Mutating an antibody against an XRE family transcriptional regulator

The surface that the antibody covers on this bacterial XRE family transcriptional regulator is mostly helical, with a short stretch of loop at one edge. It is rich in lysine and includes an arginine, with threonine, asparagine and alanine among the basic residues. All structures and binding effects described here are computed rather than measured, and they may be mistaken.

Target sequence: MAVSYRKLWKLLIDKDMKKKDLRLSSRISTNALAKLGKNERVTTDVIDKICCALNCDVGDIMEIVDEEQNNTVQGGAVDEHRPS

Starting antibody variable domains: VH: EVQLVESGGGLIQPGGSLRLSCAASGLTVSRSDLHWVRQAPGKGLEWVSVLWDDGDTNYADSVKGRFTISRNNSKNTLYLQMNSLRAEDTAIYYCARFSDDPLDSWGQGTLVTVSS VL: DIQMTQSPSSVSASVGDRVTITCRASQGIDDDLAWYQQKPGKAPQLLIYAASKLQSGVPPRFSGSGSGTDFTLTITSLQPEDFASYYCQQNYDLSPLTFGGGTKVEIK

In silico complex, binder last:
Amino acid sequence: MAVSYRKLWKLLIDKDMKKKDLRLSSRISTNALAKLGKNERVTTDVIDKICCALNCDVGDIMEIVDEEQNNTVQGGAVDEHRPS
Amino acid sequence: EVQLVESGGGLIQPGGSLRLSCAASGLTVSRSDLHWVRQAPGKGLEWVSVLWDDGDTNYADSVKGRFTISRNNSKNTLYLQMNSLRAEDTAIYYCARFSDDPLDSWGQGTLVTVSS
Amino acid sequence: DIQMTQSPSSVSASVGDRVTITCRASQGIDDDLAWYQQKPGKAPQLLIYAASKLQSGVPPRFSGSGSGTDFTLTITSLQPEDFASYYCQQNYDLSPLTFGGGTKVEIK
Repeated sequence: MAVSYRKLWKLLIDKDMKKKDLRLSSRISTNALAKLGKNERVTTDVIDKICCALNCDVGDIMEIVDEEQNNTVQGGAVDEHRPS
Repeated sequence: EVQLVESGGGLIQPGGSLRLSCAASGLTVSRSDLHWVRQAPGKGLEWVSVLWDDGDTNYADSVKGRFTISRNNSKNTLYLQMNSLRAEDTAIYYCARFSDDPLDSWGQGTLVTVSS
Repeated sequence: DIQMTQSPSSVSASVGDRVTITCRASQGIDDDLAWYQQKPGKAPQLLIYAASKLQSGVPPRFSGSGSGTDFTLTITSLQPEDFASYYCQQNYDLSPLTFGGGTKVEIK
């Protein structure tokens, strides 16, 4: 299982914000922003700062995904959090 | 006033090691994102490594496993330990500070020549 | 990694000429694009940041434009001190920072 910040980048697009605007408004470090772009783990302090700046909750900016989705069994479309 | 002064360059044979220094004034290395950027003779600029203000590091693939970026906070100095040097590492090595704007302060560079 | 393609690799020009240099990113980088000037034997110096904002002390004959993938540096009236090499650099992905291949502006 791995973290994805795909939702964060979509949210920035919806808000007409650039990555740089997020960094400056949330006051996260450049290293933290670099890690988010690579789907690397960051501290909950970083998540708190982002959510405060964007007026949103954790589930709006991150999700847990399978690192590999090699599944041949039939199944309905499910969200990123589906039980496996 | 920000000043960055590189030293430690020289002539070395392939497989050798050198340690570059970048003495800083007008900034605090422990609160800065500091980069090494190199330039082979007659060629363009190539990013080498970063030391983030929190102490984390990243490296270009071409130097990963051979080069180590570090700092000494009490001396306000950035270092680049270069091991297993190759001819293609021949370059002028610059240290530079990344701030809210990109690399806004550069040192004068120090020449590393790797030749048999 | 984000590749930066810069053209031309060199240009011969006379004092007073208008010079245009282009830089293309392999993906969208918003306006996270810097331009550097490097005079012979000297370190690079920041010229333009955020695609279009002049660094302090930079003459107004320099201008930058573009966003997304295509960027331009323009010198509207080339002066003797402008004969140098110019590099673009993206800072959208902060590791690695990547540079264009450079443009050498030479005396015709």

Numbering is sequential along each chain. Antibody residues are marked heavy or light, and unmarked residues belong to the target. At the start, heavy Trp52 in CDR-H2 lies against Thr30, Asn31 and Ala34, while heavy Asp56, heavy Asp100 and light Asp31 form salt bridges with Lys35, Arg23 and Lys18, respectively. Each design is compared with the parent sequence, meaning the best one so far.

With light D30E/Y92N/S95P, the modelled interface improves. In CDR-L3, light Tyr92 only rests against Lys19, whereas asparagine adds hydrogen bonding to it, including through the backbone. Light Glu30 keeps the contact with Lys18, and light Pro95 the backbone hydrogen bond to Lys38. The antibody shifts, bringing heavy Asp100 against Lys20 and drawing light Leu94 off Thr30. The new hydrogen bonding is a plausible cause, though no mutation is tested alone. This design becomes the parent sequence.

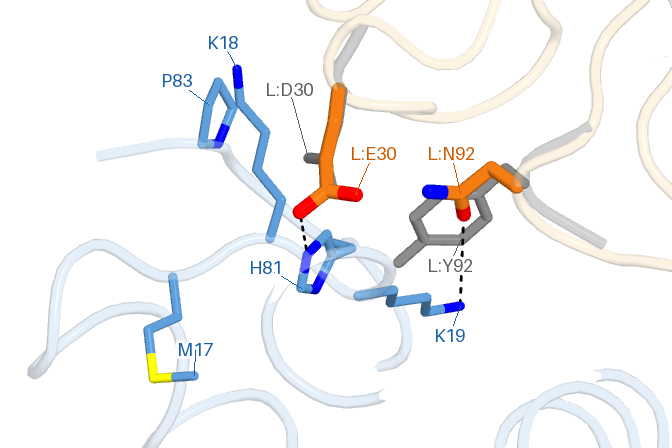
Light D30E/Y92N near Lys18 and Lys19, with the old antibody laid onto the new pose; old side chains are gray, new ones orange and target residues blue. Each close-up shows one of several predicted models, with close polar atoms joined by dashes; some don't hold up in repeat predictions, and the text doesn't count them.

Heavy D54Y/D56T with light E30Q scores far below the parent sequence. Both CDR-H2 aspartates hydrogen-bond to Asn31 in the parent, and heavy Asp56 also pairs with Lys35. The mutant cannot be placed reliably, but removing three negative charges opposite a basic surface is a likely handicap.

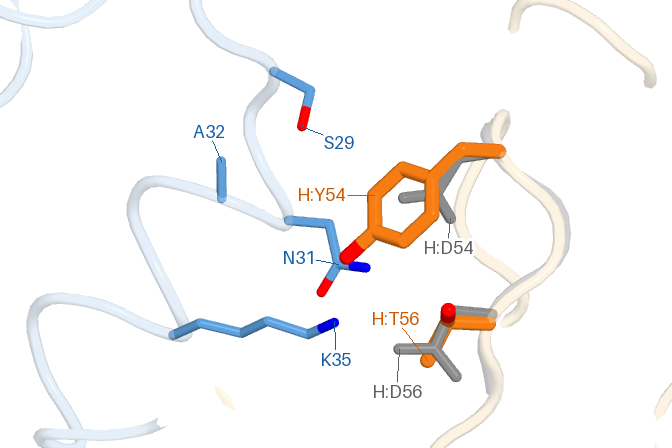
Heavy D54Y/D56T laid onto the parent's pose, near Asn31 and Lys35.

Heavy D53Y/D54E/D100T also comes out far behind in the prediction. Heavy Asp53 only grazes Ser29, but threonine cannot replace the salt bridge from heavy Asp100 in CDR-H3 to Arg23, and glutamate may be too long for heavy Asp54's hydrogen bond to Asn31. With the pose uncertain, both explanations are conjecture.

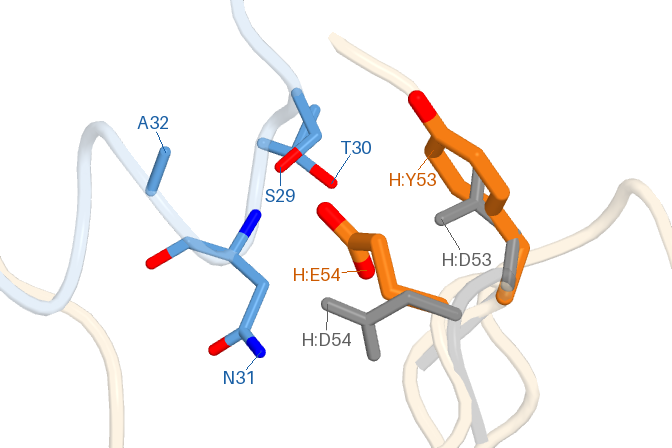
Heavy D53Y/D54E laid onto the parent's pose, near Ser29 and Asn31.

Light D31N/N92Q/D93R is expected to reduce affinity. It removes the carboxylates that pair with Lys18 and Lys38, putting a positive charge in place of the latter, and lengthens the amide that bonds to Lys19. No dependable binding mode emerges, perhaps because the charges match less well.

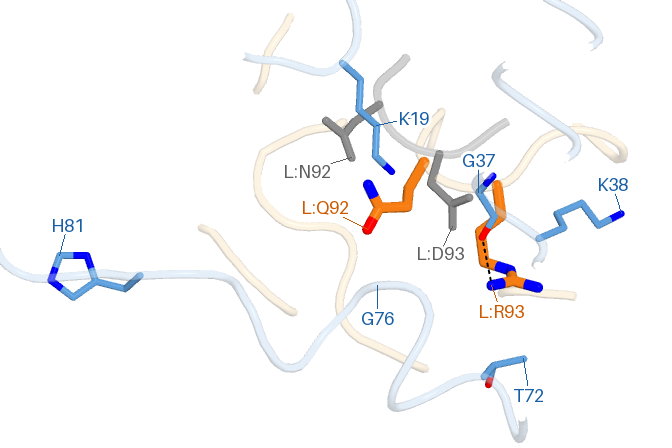
Light N92Q/D93R with Lys19 and Lys38.

The modelled interface deteriorates sharply with heavy W52F and light E30D/N92L. Phenylalanine lacks the ring nitrogen with which heavy Trp52 can hydrogen-bond to Asn31, and leucine offers Lys19 no polar side chain. Light position 30 simply regains its starting residue, so the other two mutations are the likelier causes, although the pose is unresolved.

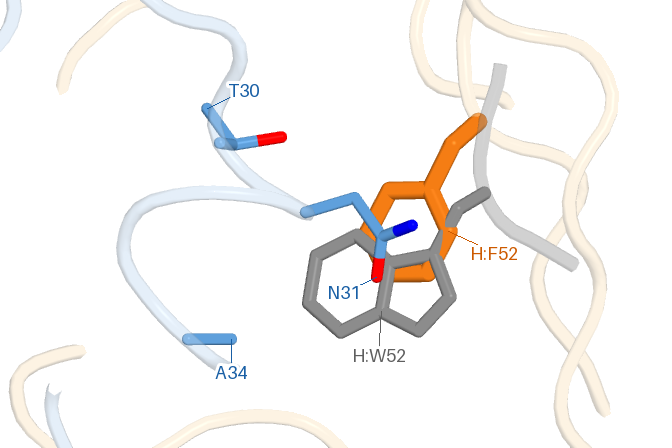
Heavy W52F with Thr30, Asn31 and Ala34.

Heavy D100T with light G28S/N92Q scores well below the parent sequence. Light Gly28 has no steady target contact, while the other mutations again remove Arg23's acidic partner and alter the amide beside Lys19. The prediction settles on no clear arrangement, and either change could be responsible.

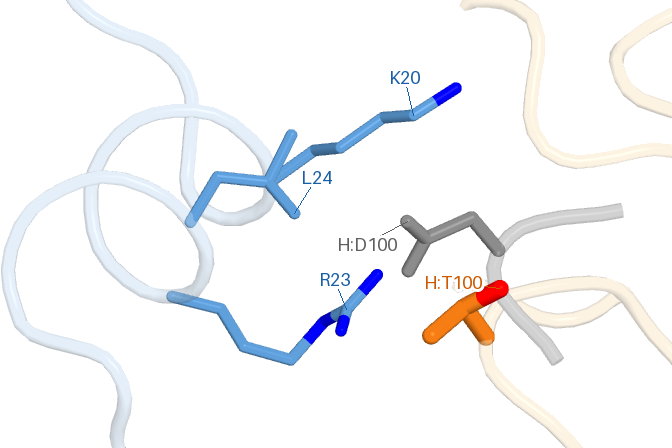
Heavy D100T with Lys20, Arg23 and Leu24.

Light E30R, on its own, comes out about level in the prediction. The CDR-L1 glutamate lies against Lys18, whereas arginine brings a like charge near Lys19. Light Asp31 loses its packing against Lys18, light Asn92 a hydrogen bond to Lys19, and light Asp1 a salt bridge with Lys38. These contacts do not explain the even result, which suggests that this position tolerates either charge. The parent sequence is retained.

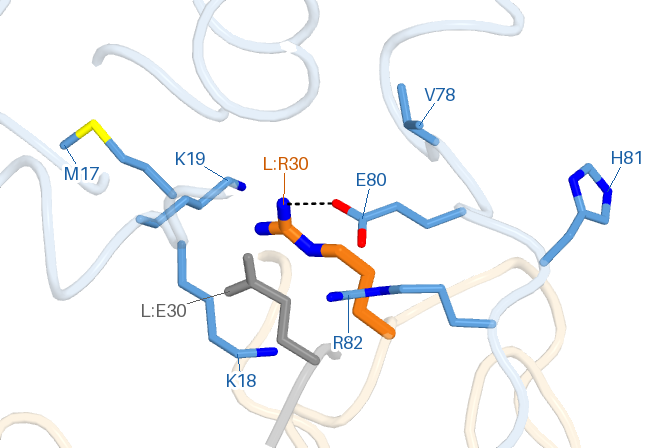
Light E30R with Met17, Lys18 and Lys19.

Heavy D53F/D54N with light L94V falls far behind in the prediction. Heavy Asp53 and light Leu94 make only marginal contacts, while heavy Asp54 bonds to Asn31. Asparagine keeps its size but not its charge, which may matter, as may the bulky ring next door. No trustworthy pose is available to distinguish these possibilities.

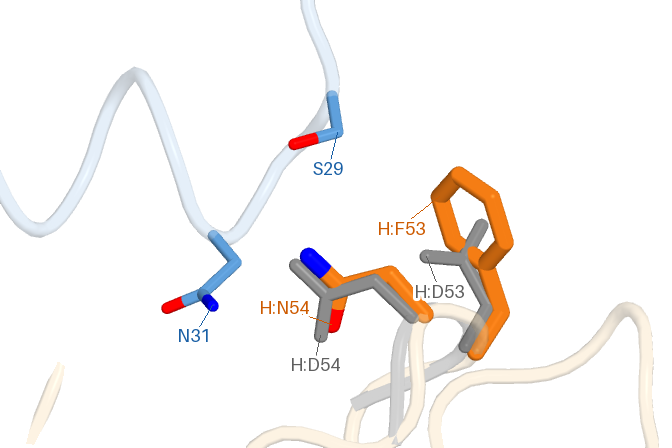
Heavy D53F/D54N laid onto the parent's pose, near Ser29 and Asn31.

Light L94M is expected to enhance affinity. Leucine brushes Ala34 and Lys38, and the longer, more flexible methionine also just reaches Thr30. Elsewhere, heavy Asp101 and light Asp32 gain salt bridges with Lys20, while heavy Asp33 loses its hydrogen bond to Thr30, heavy Asp100 its contact with Lys20, and light Asp1 its pairing with Lys38. The gain belongs to this one mutation, but may arise indirectly, from how the neighbouring loops settle. The design becomes the parent sequence.

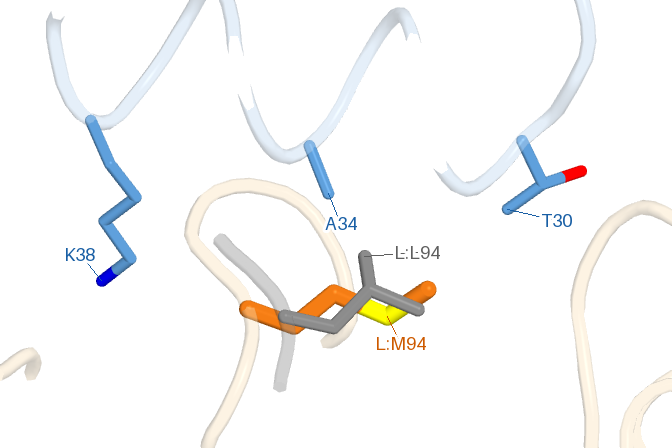
Light L94M with Thr30, Ala34 and Lys38.

Heavy D53E/D101W with light A50V scores above the parent sequence. Heavy Trp101 gives up the aspartate's salt bridge but still lies against Lys20, and in CDR-L2 light Val50 presses on that lysine where alanine hardly reaches it. Heavy position 53 has no steady contact before or after. Lysine has a long hydrocarbon stem, so covering it with nonpolar groups while light Asp32 still meets its charge may explain the gain. All three mutations are carried forward, their separate contributions unknown.

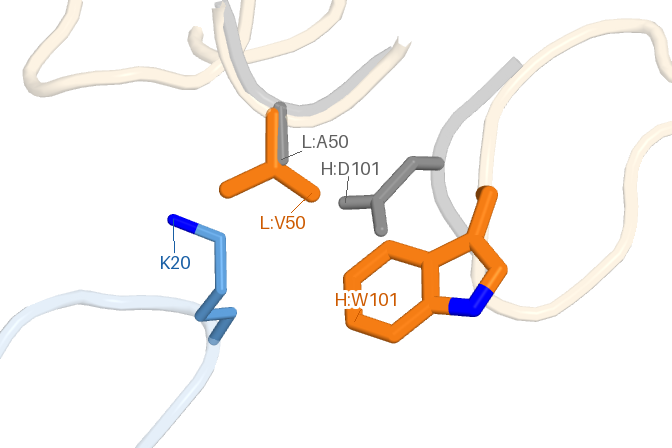
Heavy D101W and light A50V with Lys20.

Heavy W52F with light N92D/M94L is expected to reduce affinity greatly. The smaller phenylalanine keeps only a packing contact with Asn31, losing tryptophan's hydrogen bond and its reach to Thr30 and Ala34. Light Asp92 merely skims Lys19 and His81, without the backbone hydrogen bond, and light Leu94 grazes only Ala34. Heavy Phe98 leaves Thr30, light Val50 leaves Lys20, and light Glu30 loses a hydrogen bond to the Lys19 backbone. Heavy Asp33 bonds to Thr30 again, but neither that nor the added negative charge appears to compensate.

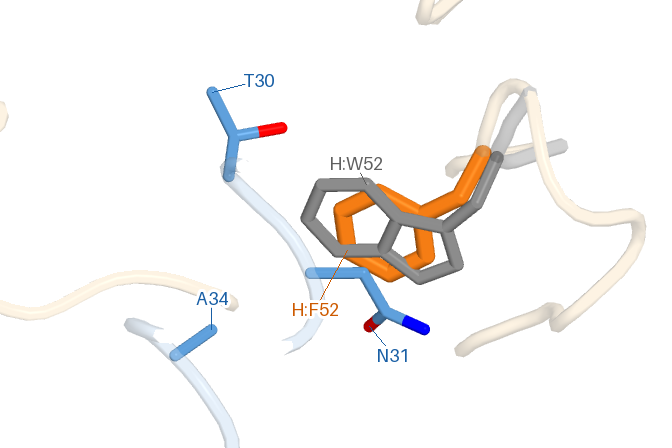
Heavy W52F with Thr30, Asn31 and Ala34.

With heavy D54Y/F98S/D100F, the modelled interface deteriorates severely. Aromatic rings replace the aspartates serving Asn31 and Arg23, and a small serine replaces the ring resting on Thr30. The mutant's position is uncertain, but it probably forfeits both polar and nonpolar contacts.

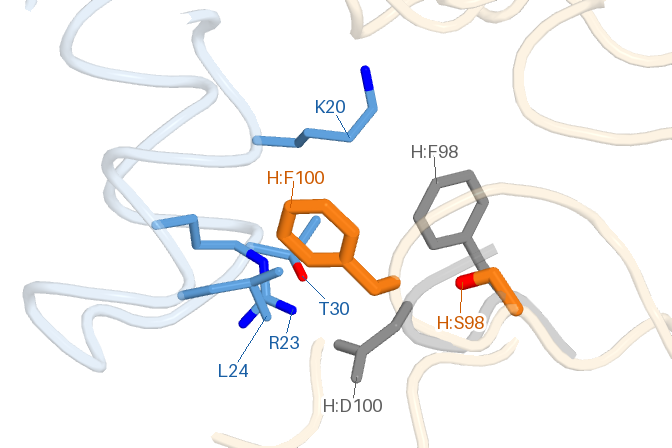
Heavy F98S/D100F laid onto the parent's pose, near Arg23 and Thr30.

Heavy D56W scores below the parent sequence. The aspartate hydrogen-bonds to Asn31 and pairs with Lys35, whereas tryptophan makes only glancing contact with either. The antibody shifts, and heavy Asp33 engages Thr30 as heavy Phe98 leaves it. This single mutation suggests that bulk is a poor substitute for the carboxylate.

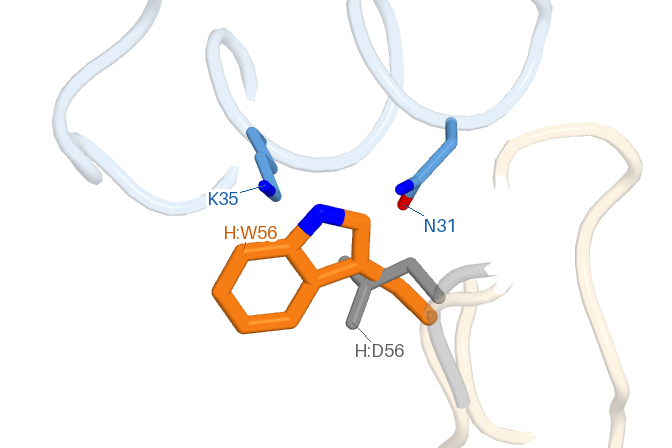
Heavy D56W with Asn31 and Lys35.

Light V50F comes out behind in the prediction. Phenylalanine lies against Lys20 as valine does, and at Thr30 the heavy Phe98 contact again gives way to a hydrogen bond from heavy Asp33. The local contacts offer no clear explanation, though the larger ring may disturb the fit elsewhere.

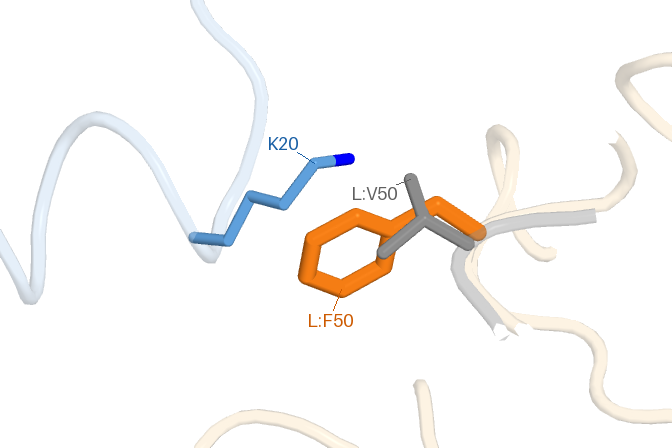
Light V50F with Lys20.

Heavy D56R alone scores far below the parent sequence. It puts a positive charge where aspartate pairs with Lys35 and bonds to Asn31, and the antibody can no longer be positioned with confidence. Repulsion is a reasonable inference, and would explain why arginine fares worse here than neutral tryptophan.

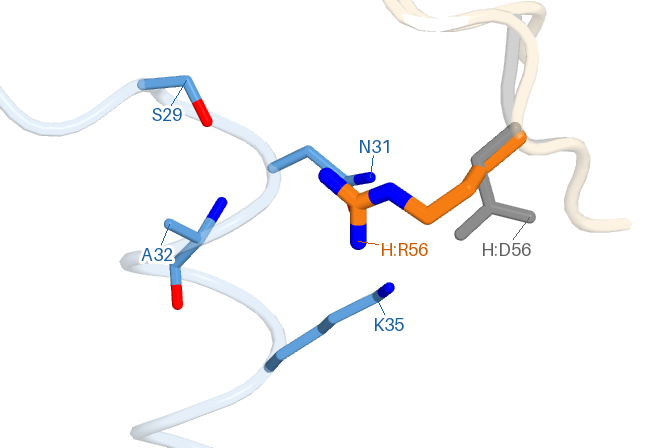
Heavy D56R laid onto the parent's pose, near Asn31 and Lys35.

For heavy N58Y with light D32I/M94L, the modelled interface deteriorates greatly. Heavy Asn58 has no steady contact, but isoleucine cannot make light Asp32's salt bridge with Lys20, and leucine undoes the earlier methionine mutation. Both may contribute, although the pose is too uncertain to tell.

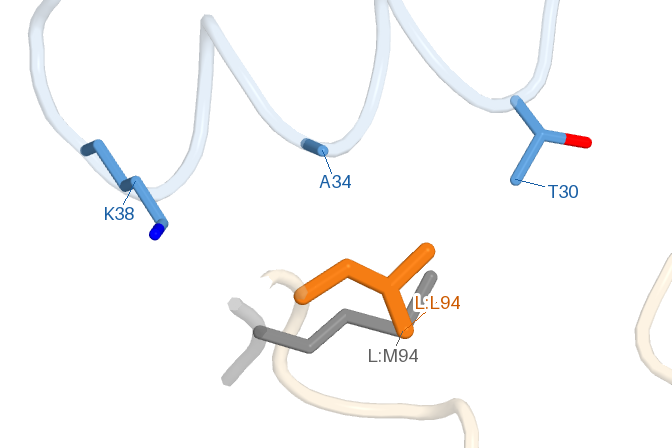
Light M94L with Thr30, Ala34 and Lys38.

Heavy D56Y/F98V/W101D ends far behind in the prediction, with no reliable pose. It removes the carboxylate facing Lys35, shrinks the side chain on Thr30 and takes the tryptophan off Lys20. The result agrees with the other replacements of heavy Asp56, without isolating that mutation.

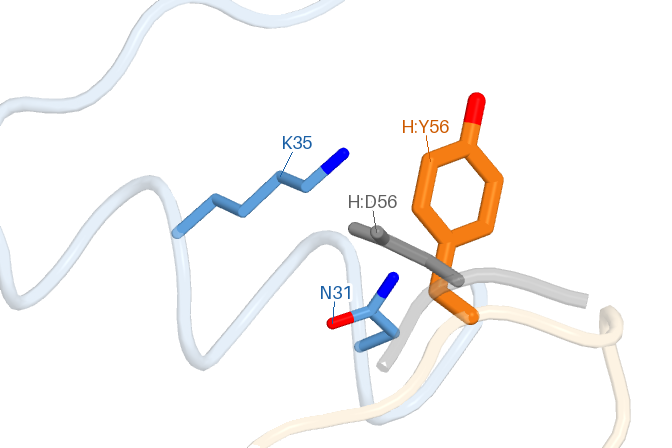
Heavy D56Y with Asn31 and Lys35.

The best design overall carries heavy D53E/D101W and light D30E/A50V/Y92N/L94M/S95P. It scores far above the starting antibody, and its interface is predicted with confidence.

Final sequence: VH: EVQLVESGGGLIQPGGSLRLSCAASGLTVSRSDLHWVRQAPGKGLEWVSVLWEDGDTNYADSVKGRFTISRNNSKNTLYLQMNSLRAEDTAIYYCARFSDWPLDSWGQGTLVTVSS VL: DIQMTQSPSSVSASVGDRVTITCRASQGIEDDLAWYQQKPGKAPQLLIYVASKLQSGVPPRFSGSGSGTDFTLTITSLQPEDFASYYCQQNNDMPPLTFGGGTKVEIK

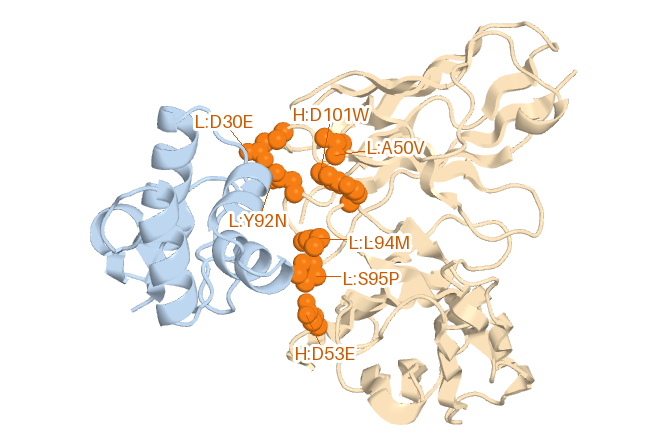
The whole final complex, with the target pale blue, the antibody pale orange and the side chains that differ from the start as orange spheres.

The predictions favor an antibody that meets this target's basic residues with well-placed carboxylates: heavy Asp56 for Lys35, heavy Asp100 for Arg23, light Asp31 for Lys18 and Lys20, light Asp32 for Lys20, and light Asp93 for Lys38. The evidence is most direct for heavy Asp56, since the others are changed only in combinations. Around Thr30, Asn31 and Ala34, they favor a large hydrogen-bonding ring at heavy Trp52, supported by heavy Asp54, heavy Phe98 and a flexible light Met94. Lys19 appears suited to the short neutral amide of light Asn92, and Lys20 to nonpolar cover from heavy Trp101 and light Val50.

The predictions argue against replacing those carboxylates with neutral or basic side chains, shrinking heavy Trp52, or enlarging light Val50 to phenylalanine. Negative charge is not favored everywhere, however: light position 30 tolerates arginine, and the best design gives up an aspartate at heavy position 101.